The target is an Immunity protein 30 domain-containing protein from Bacillota.

Target sequence: MDEEYDYILSKSKEELIQIIEENYDWDATTLAMIKLCNIDEKKTLELGIDLLARNEGDEYFQATIFDVIYDVDFSRVLDCIMDRGDNIETVLLGDIMDKMFIDGERQIHSDSISNYLDYIMKQYNLLEPNEKKRISKYYDKFIKEFKITNE

Starting nanobody sequence: QLQLVESGGGLVQAGGSLRLSCTASGFTRYMGWFRQGPGKEREFVASINSYSGSTYYADSVKGRFTISRDNAKNTLYLQMNSLKSEDTAVYYCAALRVFVQIGGNPFYLPDYWGKGTRVTVSS

The predicted pose of the binder on its target:
């Protein structure tokens, strides 16, 4: 990230919110989200969920927004993505698998986790073989962690 | 859940060197070293993008400290050279869910912290 984003360093909470809501520049939005999350996690979660629900940006932007907000309320972020009803992008799916591996059982109630596992598996199985290869390391760890059989 | 265990802290004379290690059960995209000196807030020392190998340093340690990793061993290192009394701190290994540095200013969100290893630099 280069010097053209130095202006983010001096922004107030309200100015950070405005940058995120306008979302004219994905890199500026990302920096504003990180800074805002250190100030007000609840507001950051709300803004990030709105961006993901509207399917804003490309797969890399969405994965980055997910990285910022998942730890605030993992189930709510996953519910948002599932409720979109679309096939999710490969990089975002891989990131979800990675965070489920790292934190899923800690953050998600045991009676809900199977629903998220089923969704993740369905989305992975819909990917073309070359897309599966892009995230195979995350998939392999995810399968092993949750003891899912490869059938 | 990620487990982080630091080692290698100790007492060293000013001008000396020390190497810290952090054994992790796995790496997140960014791994880092932080420190907390007496009466101070925890501060950023160094981070590494575990995928690309790109490294980032606080201005106070640039040229003296080197972060590195051994992916086969899931071990993160901090080589500390030319140690000064102001480097006295508890050093923490961290897994970071995001990290960006702009003009020496770190933006980050931590996931996991180790318990820390103490470094004391004597005059």
């Amino acid at each position: 990230m280069d010097e053209e984003y130095d202006y983010i360093l001096s922004k107030s909470k309200e100015e950070l919110i405005q940058i995120i809501e306008e979302n004219y520049d994905w890199d500026a939005t990302t920096l504003a989200m990180i800074k805002l999350c250190n100030i007000d996690e609840k507001k950051t979660l709300e803004l990030g969920i709105d961006l993901l629900a509207r399917n804003e940006g490309d797969e890399y932007f969405q994965a980055t927004i997910f990285d910022v907000i998942y730890d605030v309320d993992f189930s709510r972020v996953l519910d948002c993505i599932m409720d979109r009803g679309d096939n999710i992008e490969t990089v975002l799916l891989g990131d979800i698998m990675d965070k489920m591996f790292i934190d899923g059982e800690r953050q998600i109630h045991s009676d809900s986790i199977s629903n998220y596992l089923d969704y993740i598996m369905k989305q992975y199985n819909l990917l073309e073989p070359n897309e599966k290869k892009r995230i195979s390391k995350y998939y392999d760890k995810f399968i092993k962690e949750f003891k899912i059989t490869n059938e | 859940q990620l487990q982080l265990v630091e080692s290698g802290g100790g007492l060293v004379q000013a001008g000396g060197s020390l190497r810290l290690s952090c054994t992790a059960s796995g790496f997140t995209r960014y791994m880092g070293w932080f420190r907390q000196g007496p009466g101070k807030e925890r501060e950023f020392v160094a981070s590494i993008n575990s995928y690309s190998g790109s490294t980032y340093y606080a201005d106070s340690v640039k040229g003296r400290f080197t972060i590195s990793r051994d992916n086969a061993k899931n071990t993160l290192y901090l080589q500390m050279n030319s140690l000064k009394s102001e480097d006295t701190a508890v050093y923490y290994c961290a897994a970071l869910r995001v990290f960006v540095q702009i003009g020496g200013n770190p933006f980050y969100l931590p996931d996991y912290w180790g318990k820390g290893t103490r470094v004391t630099v004597s005059s």

Every structure and binding outcome here is computed, and none comes from an experiment.

Could R97N, V100A and F107Y together boost the binder's affinity for the target? No, they are predicted to reduce it sharply. In the starting design, which is the baseline, binder R97 forms a salt bridge with target D71 and hydrogen bonds to the target backbone at D67 and V68. Binder V100 rests on target L31, and binder F107 on target L9 and I34. The candidate cannot be placed reliably, and no single change can be blamed.

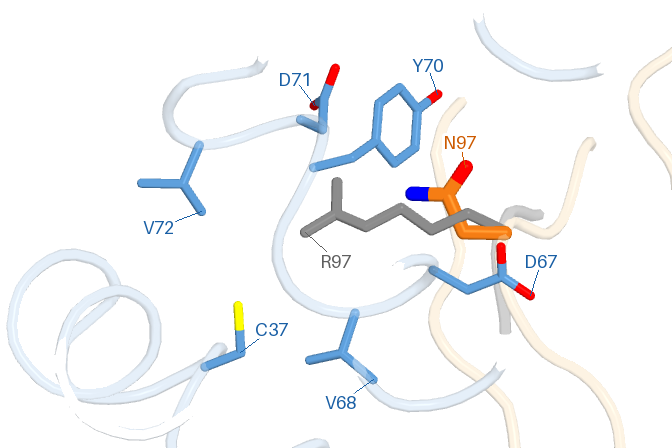
R97N near target D67, V68, Y70 and D71, with the old side chain gray, the new one orange and target residues blue. Dashes in these pictures mark polar contacts in a single prediction; a bond that most other predictions lack is treated as absent in the text.

Does the V98T candidate lose affinity? No, predicted affinity is about the same. Valine lies against target I34 and D67, while the similarly shaped threonine keeps only I34. Elsewhere, binder Y112 gains a hydrogen bond to target R106, which may offset the loss. The baseline keeps valine.

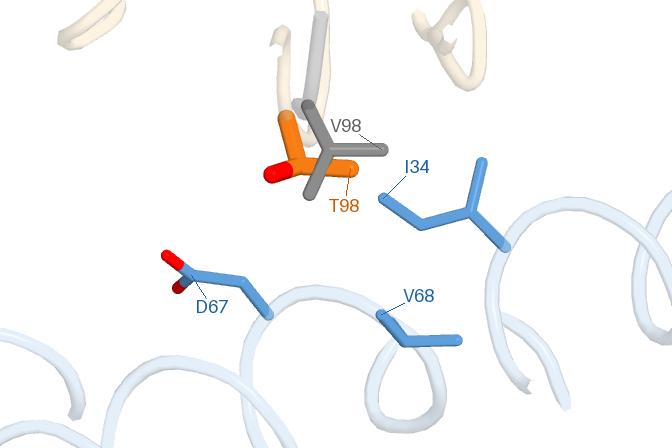
V98T beside target I34, D67 and V68.

What does L109Y do to target engagement? It probably weakens it greatly. Leucine sits against target C37 and V68, whereas the tyrosine candidate has no dependable bound model. A larger ring with a polar tip may fit this nonpolar patch poorly, and leucine stays.

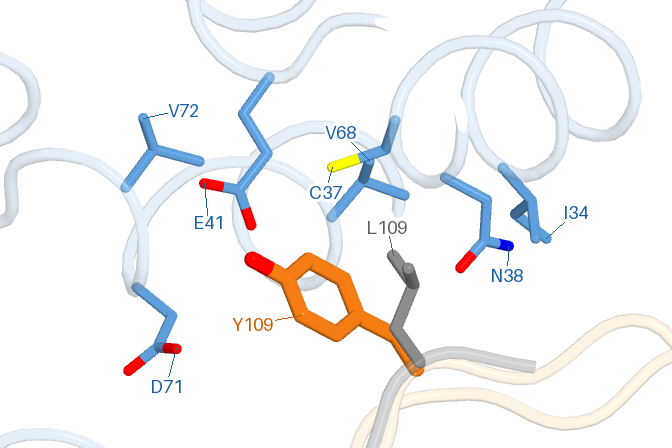
L109Y laid onto the baseline pose, near target I34, C37 and V68.

Does the binder bind better with Y112H? Yes, it is predicted to. Tyrosine touches target I102 and D103 and hydrogen bonds to the latter, while histidine makes no lasting contact. The whole pose shifts: binder I102 reaches target D27 and T30, and binder R97 gains a salt bridge to target E41 while losing its hydrogen bond to target D67 and its packing against Y70 and D71. The benefit may come from this rearrangement more than from histidine itself. This candidate becomes the baseline.

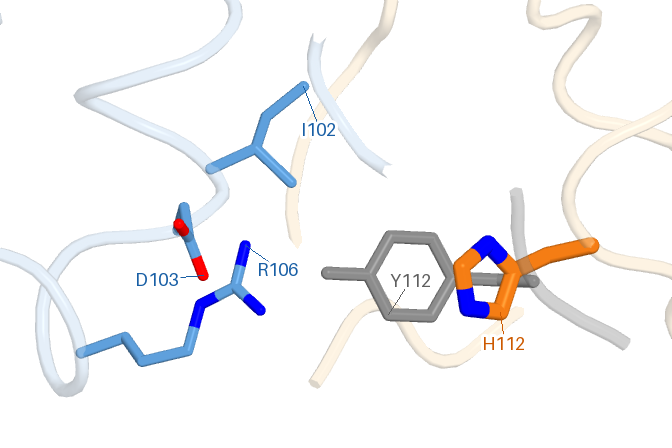
Y112H beside target I102, D103 and R106.

Could G26Y, T28S and D111S together raise affinity? Yes, they likely do. Where glycine had no stable contact, binder Y26 lies against target F101 and I102 and hydrogen bonds to the latter's backbone. Binder S28 only grazes target I102, which threonine packed against, and D111S removes a negative charge near target D71. Binder Y51 gains a hydrogen bond to target K141, and binder R97 trades target E41 for its earlier contacts with D67 and Y70. Both aromatic packing and reduced repulsion could help, but their shares cannot be separated. All three changes enter the baseline.

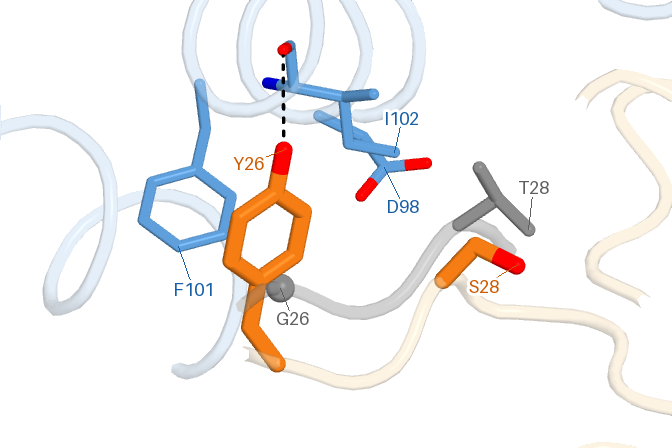
G26Y and T28S near target D98, F101 and I102.

Does the candidate with S28Q, R97Y and G104Y lose affinity? Yes, the predicted loss is large, and no credible bound arrangement emerges. In the baseline, binder S28 and G104 only brush target I102 and D2, respectively, while binder R97 holds its salt bridge and backbone hydrogen bonds. Losing arginine is a plausible cause, though this combination does not isolate it. None of the changes is kept.

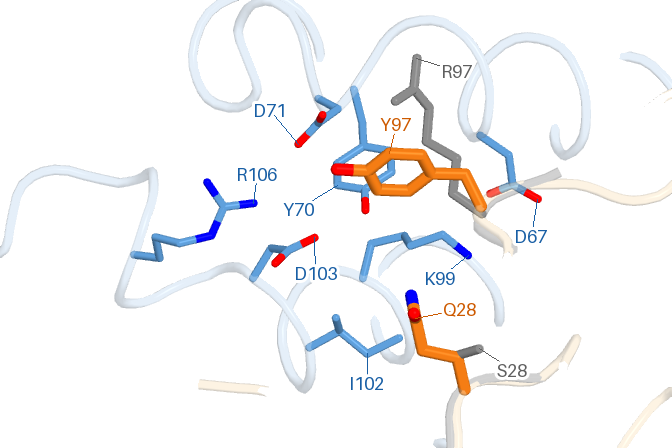
R97Y and S28Q laid onto the baseline pose, near target D67, Y70, D71 and I102.

How does R97G alone affect engagement? Engagement is probably far weaker, and the binder finds no convincing position. Glycine has no side chain to pair with target D71, lean on target Y70 or reach the target backbone at D67 and V68. This suggests that the long, positive arginine anchors the binder on an acidic stretch of helix. It stays in the baseline.

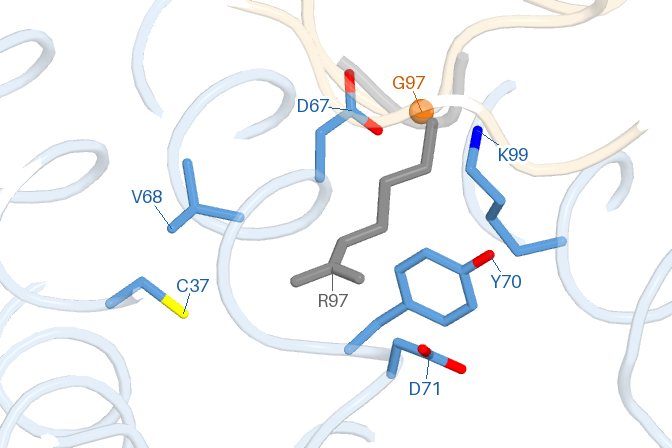
R97G near target D67, V68, Y70 and D71.

Is binding better with L109D? No, it is predicted to be much worse. Leucine nestles among target I34, C37 and V68, and with aspartate the complex cannot be modelled with confidence. Burying a charge on a nonpolar surface is costly, which may explain the result. Leucine is retained.

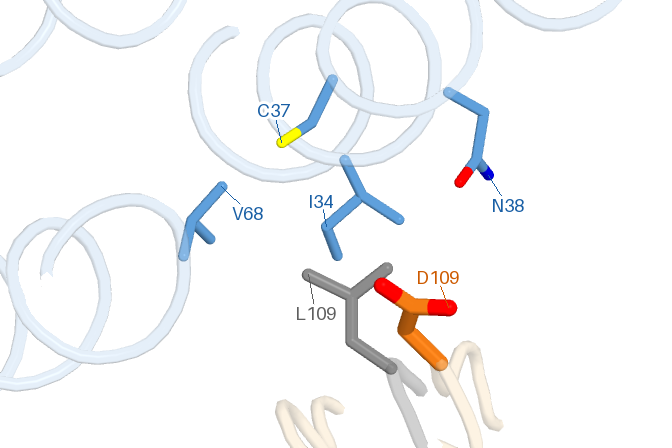
L109D among target I34, C37, N38 and V68.

Could G103N strengthen binding? No, it likely reduces it. Glycine shares a backbone-to-backbone hydrogen bond with target D2, whereas asparagine merely skims target E4. Binder R97 also loses its bond to the target backbone at D67. Glycine may allow a loop shape or close approach that asparagine hinders, and the baseline keeps it.

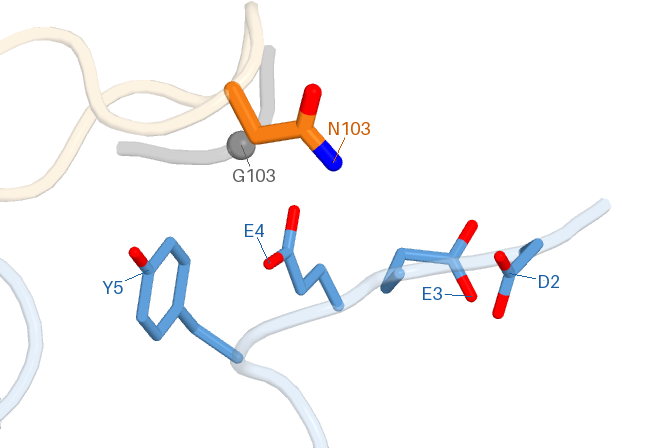
G103N beside target D2, E3, E4 and Y5.

Does the Y51I candidate give up affinity? Yes, predicted affinity falls. Tyrosine rests on target Y138 and hydrogen bonds to target K141. Isoleucine packs against target K137 and Y138 but has no hydroxyl, so the missing hydrogen bond is a reasonable explanation. Tyrosine stays.

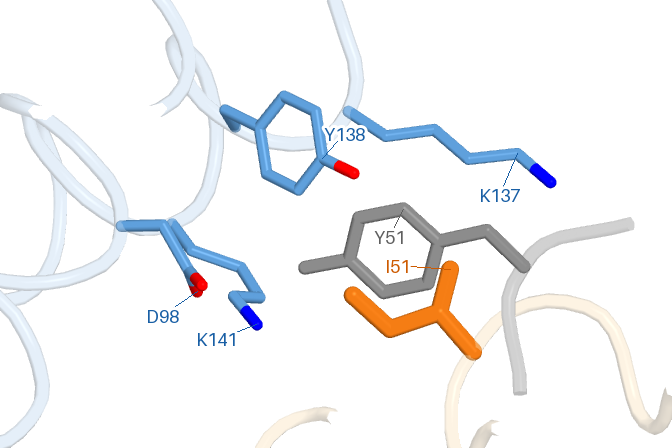
Y51I near target K137, Y138 and K141.

What follows from L109V for target engagement? Probably much weaker engagement. Leucine spans target I34, C37 and V68, but valine reaches only I34. Binder Y51 also loses its bond to target K141, and binder I102 its contact with target T30. Since valine is nonpolar too, leucine's length and shape appear to matter, consistent with the tyrosine and aspartate results. The baseline is unchanged.

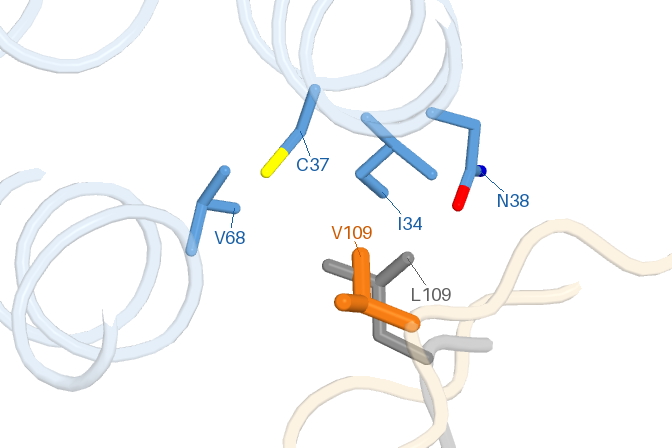
L109V among target I34, C37, N38 and V68.

Does the binder hold the target better with N105W? No, modelled binding is worse. Both side chains touch target M1, but only asparagine hydrogen bonds to target D6. The bulky ring apparently does not make up for that polar contact, and asparagine is kept.

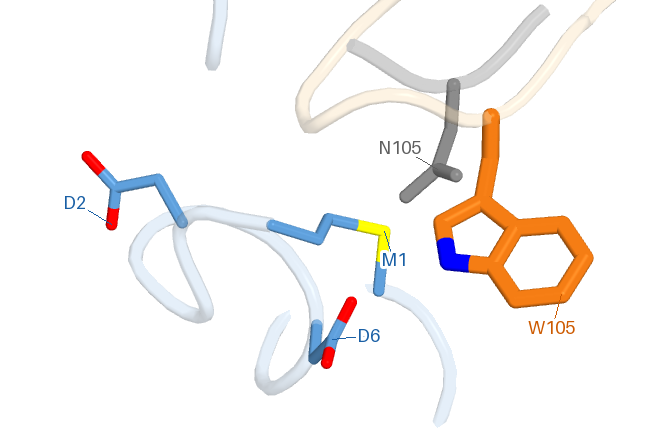
N105W beside target M1, D2 and D6.

Could I102N in the binder boost affinity? No, a steep drop is predicted. Isoleucine fits against target Y5, D27, T30 and L31, while the candidate has no trustworthy placement. Asparagine is similar in size but polar, so the loss of hydrophobic packing is the likely cause. Isoleucine remains.

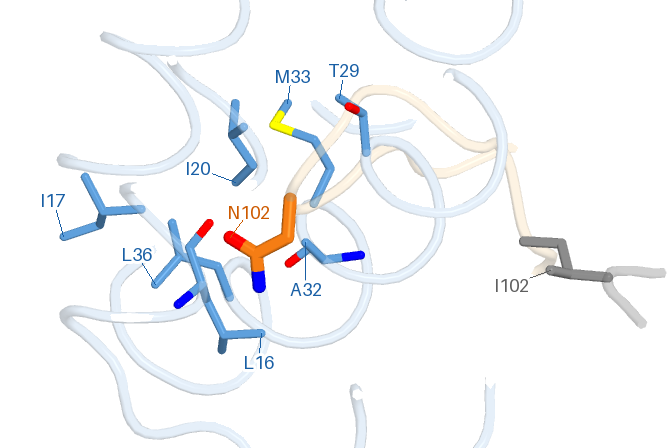
Binder I102N laid onto the baseline pose, with target T29, A32, M33 and L36 among the residues drawn.

Does the H112Y candidate lose affinity? No, it is predicted to gain. Histidine makes only glancing contact with target I102 and D103, whereas tyrosine packs against target D103 and hydrogen bonds to both D103 and R106. Binder Y51 also picks up target K137. The opposite change was favored before G26Y, T28S and D111S were present, so the preference here seems to depend on the surrounding residues and pose. This candidate becomes the baseline.

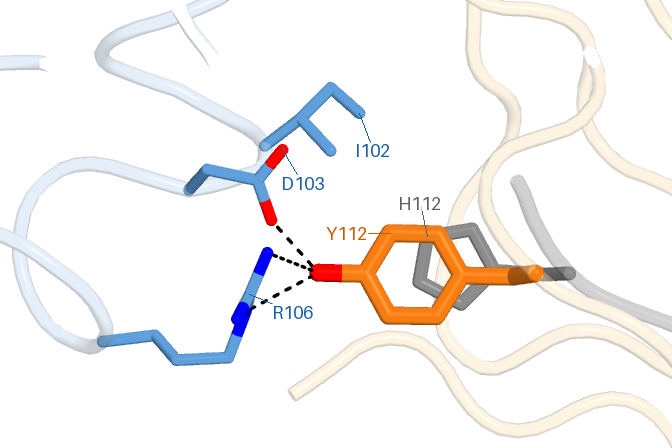
H112Y beside target I102, D103 and R106.

What is the consequence of R97Y alone for engagement? It is probably far weaker, with no reliable model of the complex. Tyrosine offers bulk and a hydroxyl, but no positive charge for target D71, and it is unlikely to reproduce arginine's bonds to the target backbone at D67 and V68. Arginine stays.

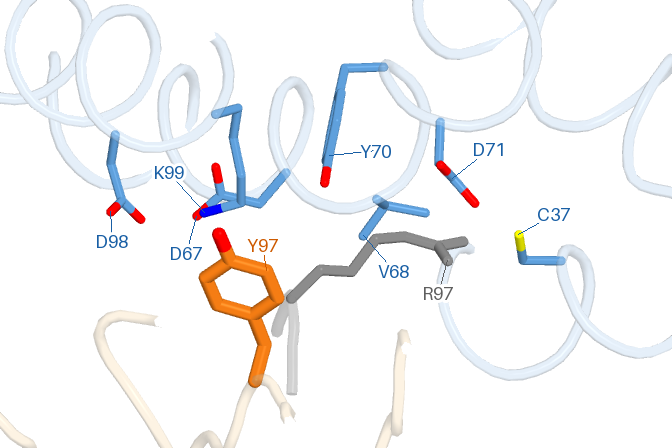
R97Y laid onto the baseline pose, near target D67, V68, Y70 and D71.

The best design overall is the H112Y candidate, which differs from the start by G26Y, T28S and D111S and is predicted to bind far better.

Its sequence: QLQLVESGGGLVQAGGSLRLSCTASYFSRYMGWFRQGPGKEREFVASINSYSGSTYYADSVKGRFTISRDNAKNTLYLQMNSLKSEDTAVYYCAALRVFVQIGGNPFYLPSYWGKGTRVTVSS

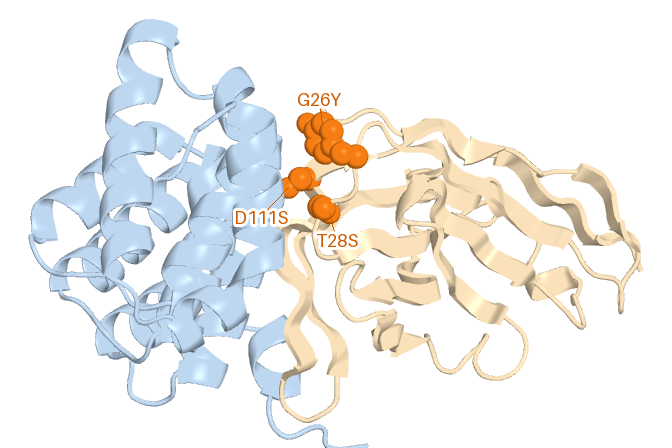
The whole final complex, with the target pale blue, the binder pale orange and side chains that differ from the start as orange spheres.

Against this target, the predictions favor three binder residues most strongly: a positive arginine at 97 for target D71 and the nearby backbone, a leucine at 109 spanning target I34, C37 and V68, and a hydrophobic isoleucine at 102 against target Y5, D27, T30 and L31. Around these, they favor binder Y51 for its hydrogen bond to target K141, and binder G103 and N105 beside the target's N-terminus. Binder position 98 accepts valine or threonine.

Binder Y26, S28 and S111 are favored as a set, which puts a ring on target F101 and I102 and removes an acid near target D71. With that set present, tyrosine is preferred to histidine at binder position 112, where it bonds to target D103 and R106. Binder R29 also forms salt bridges with target D67 and D95 in the final model, though no candidate tests it.

The predictions argue against replacing the binder's arginine at 97, putting a shorter, bulkier or acidic residue at 109, making 102 polar, or giving up the hydrogen bonds at 51, 103 and 105.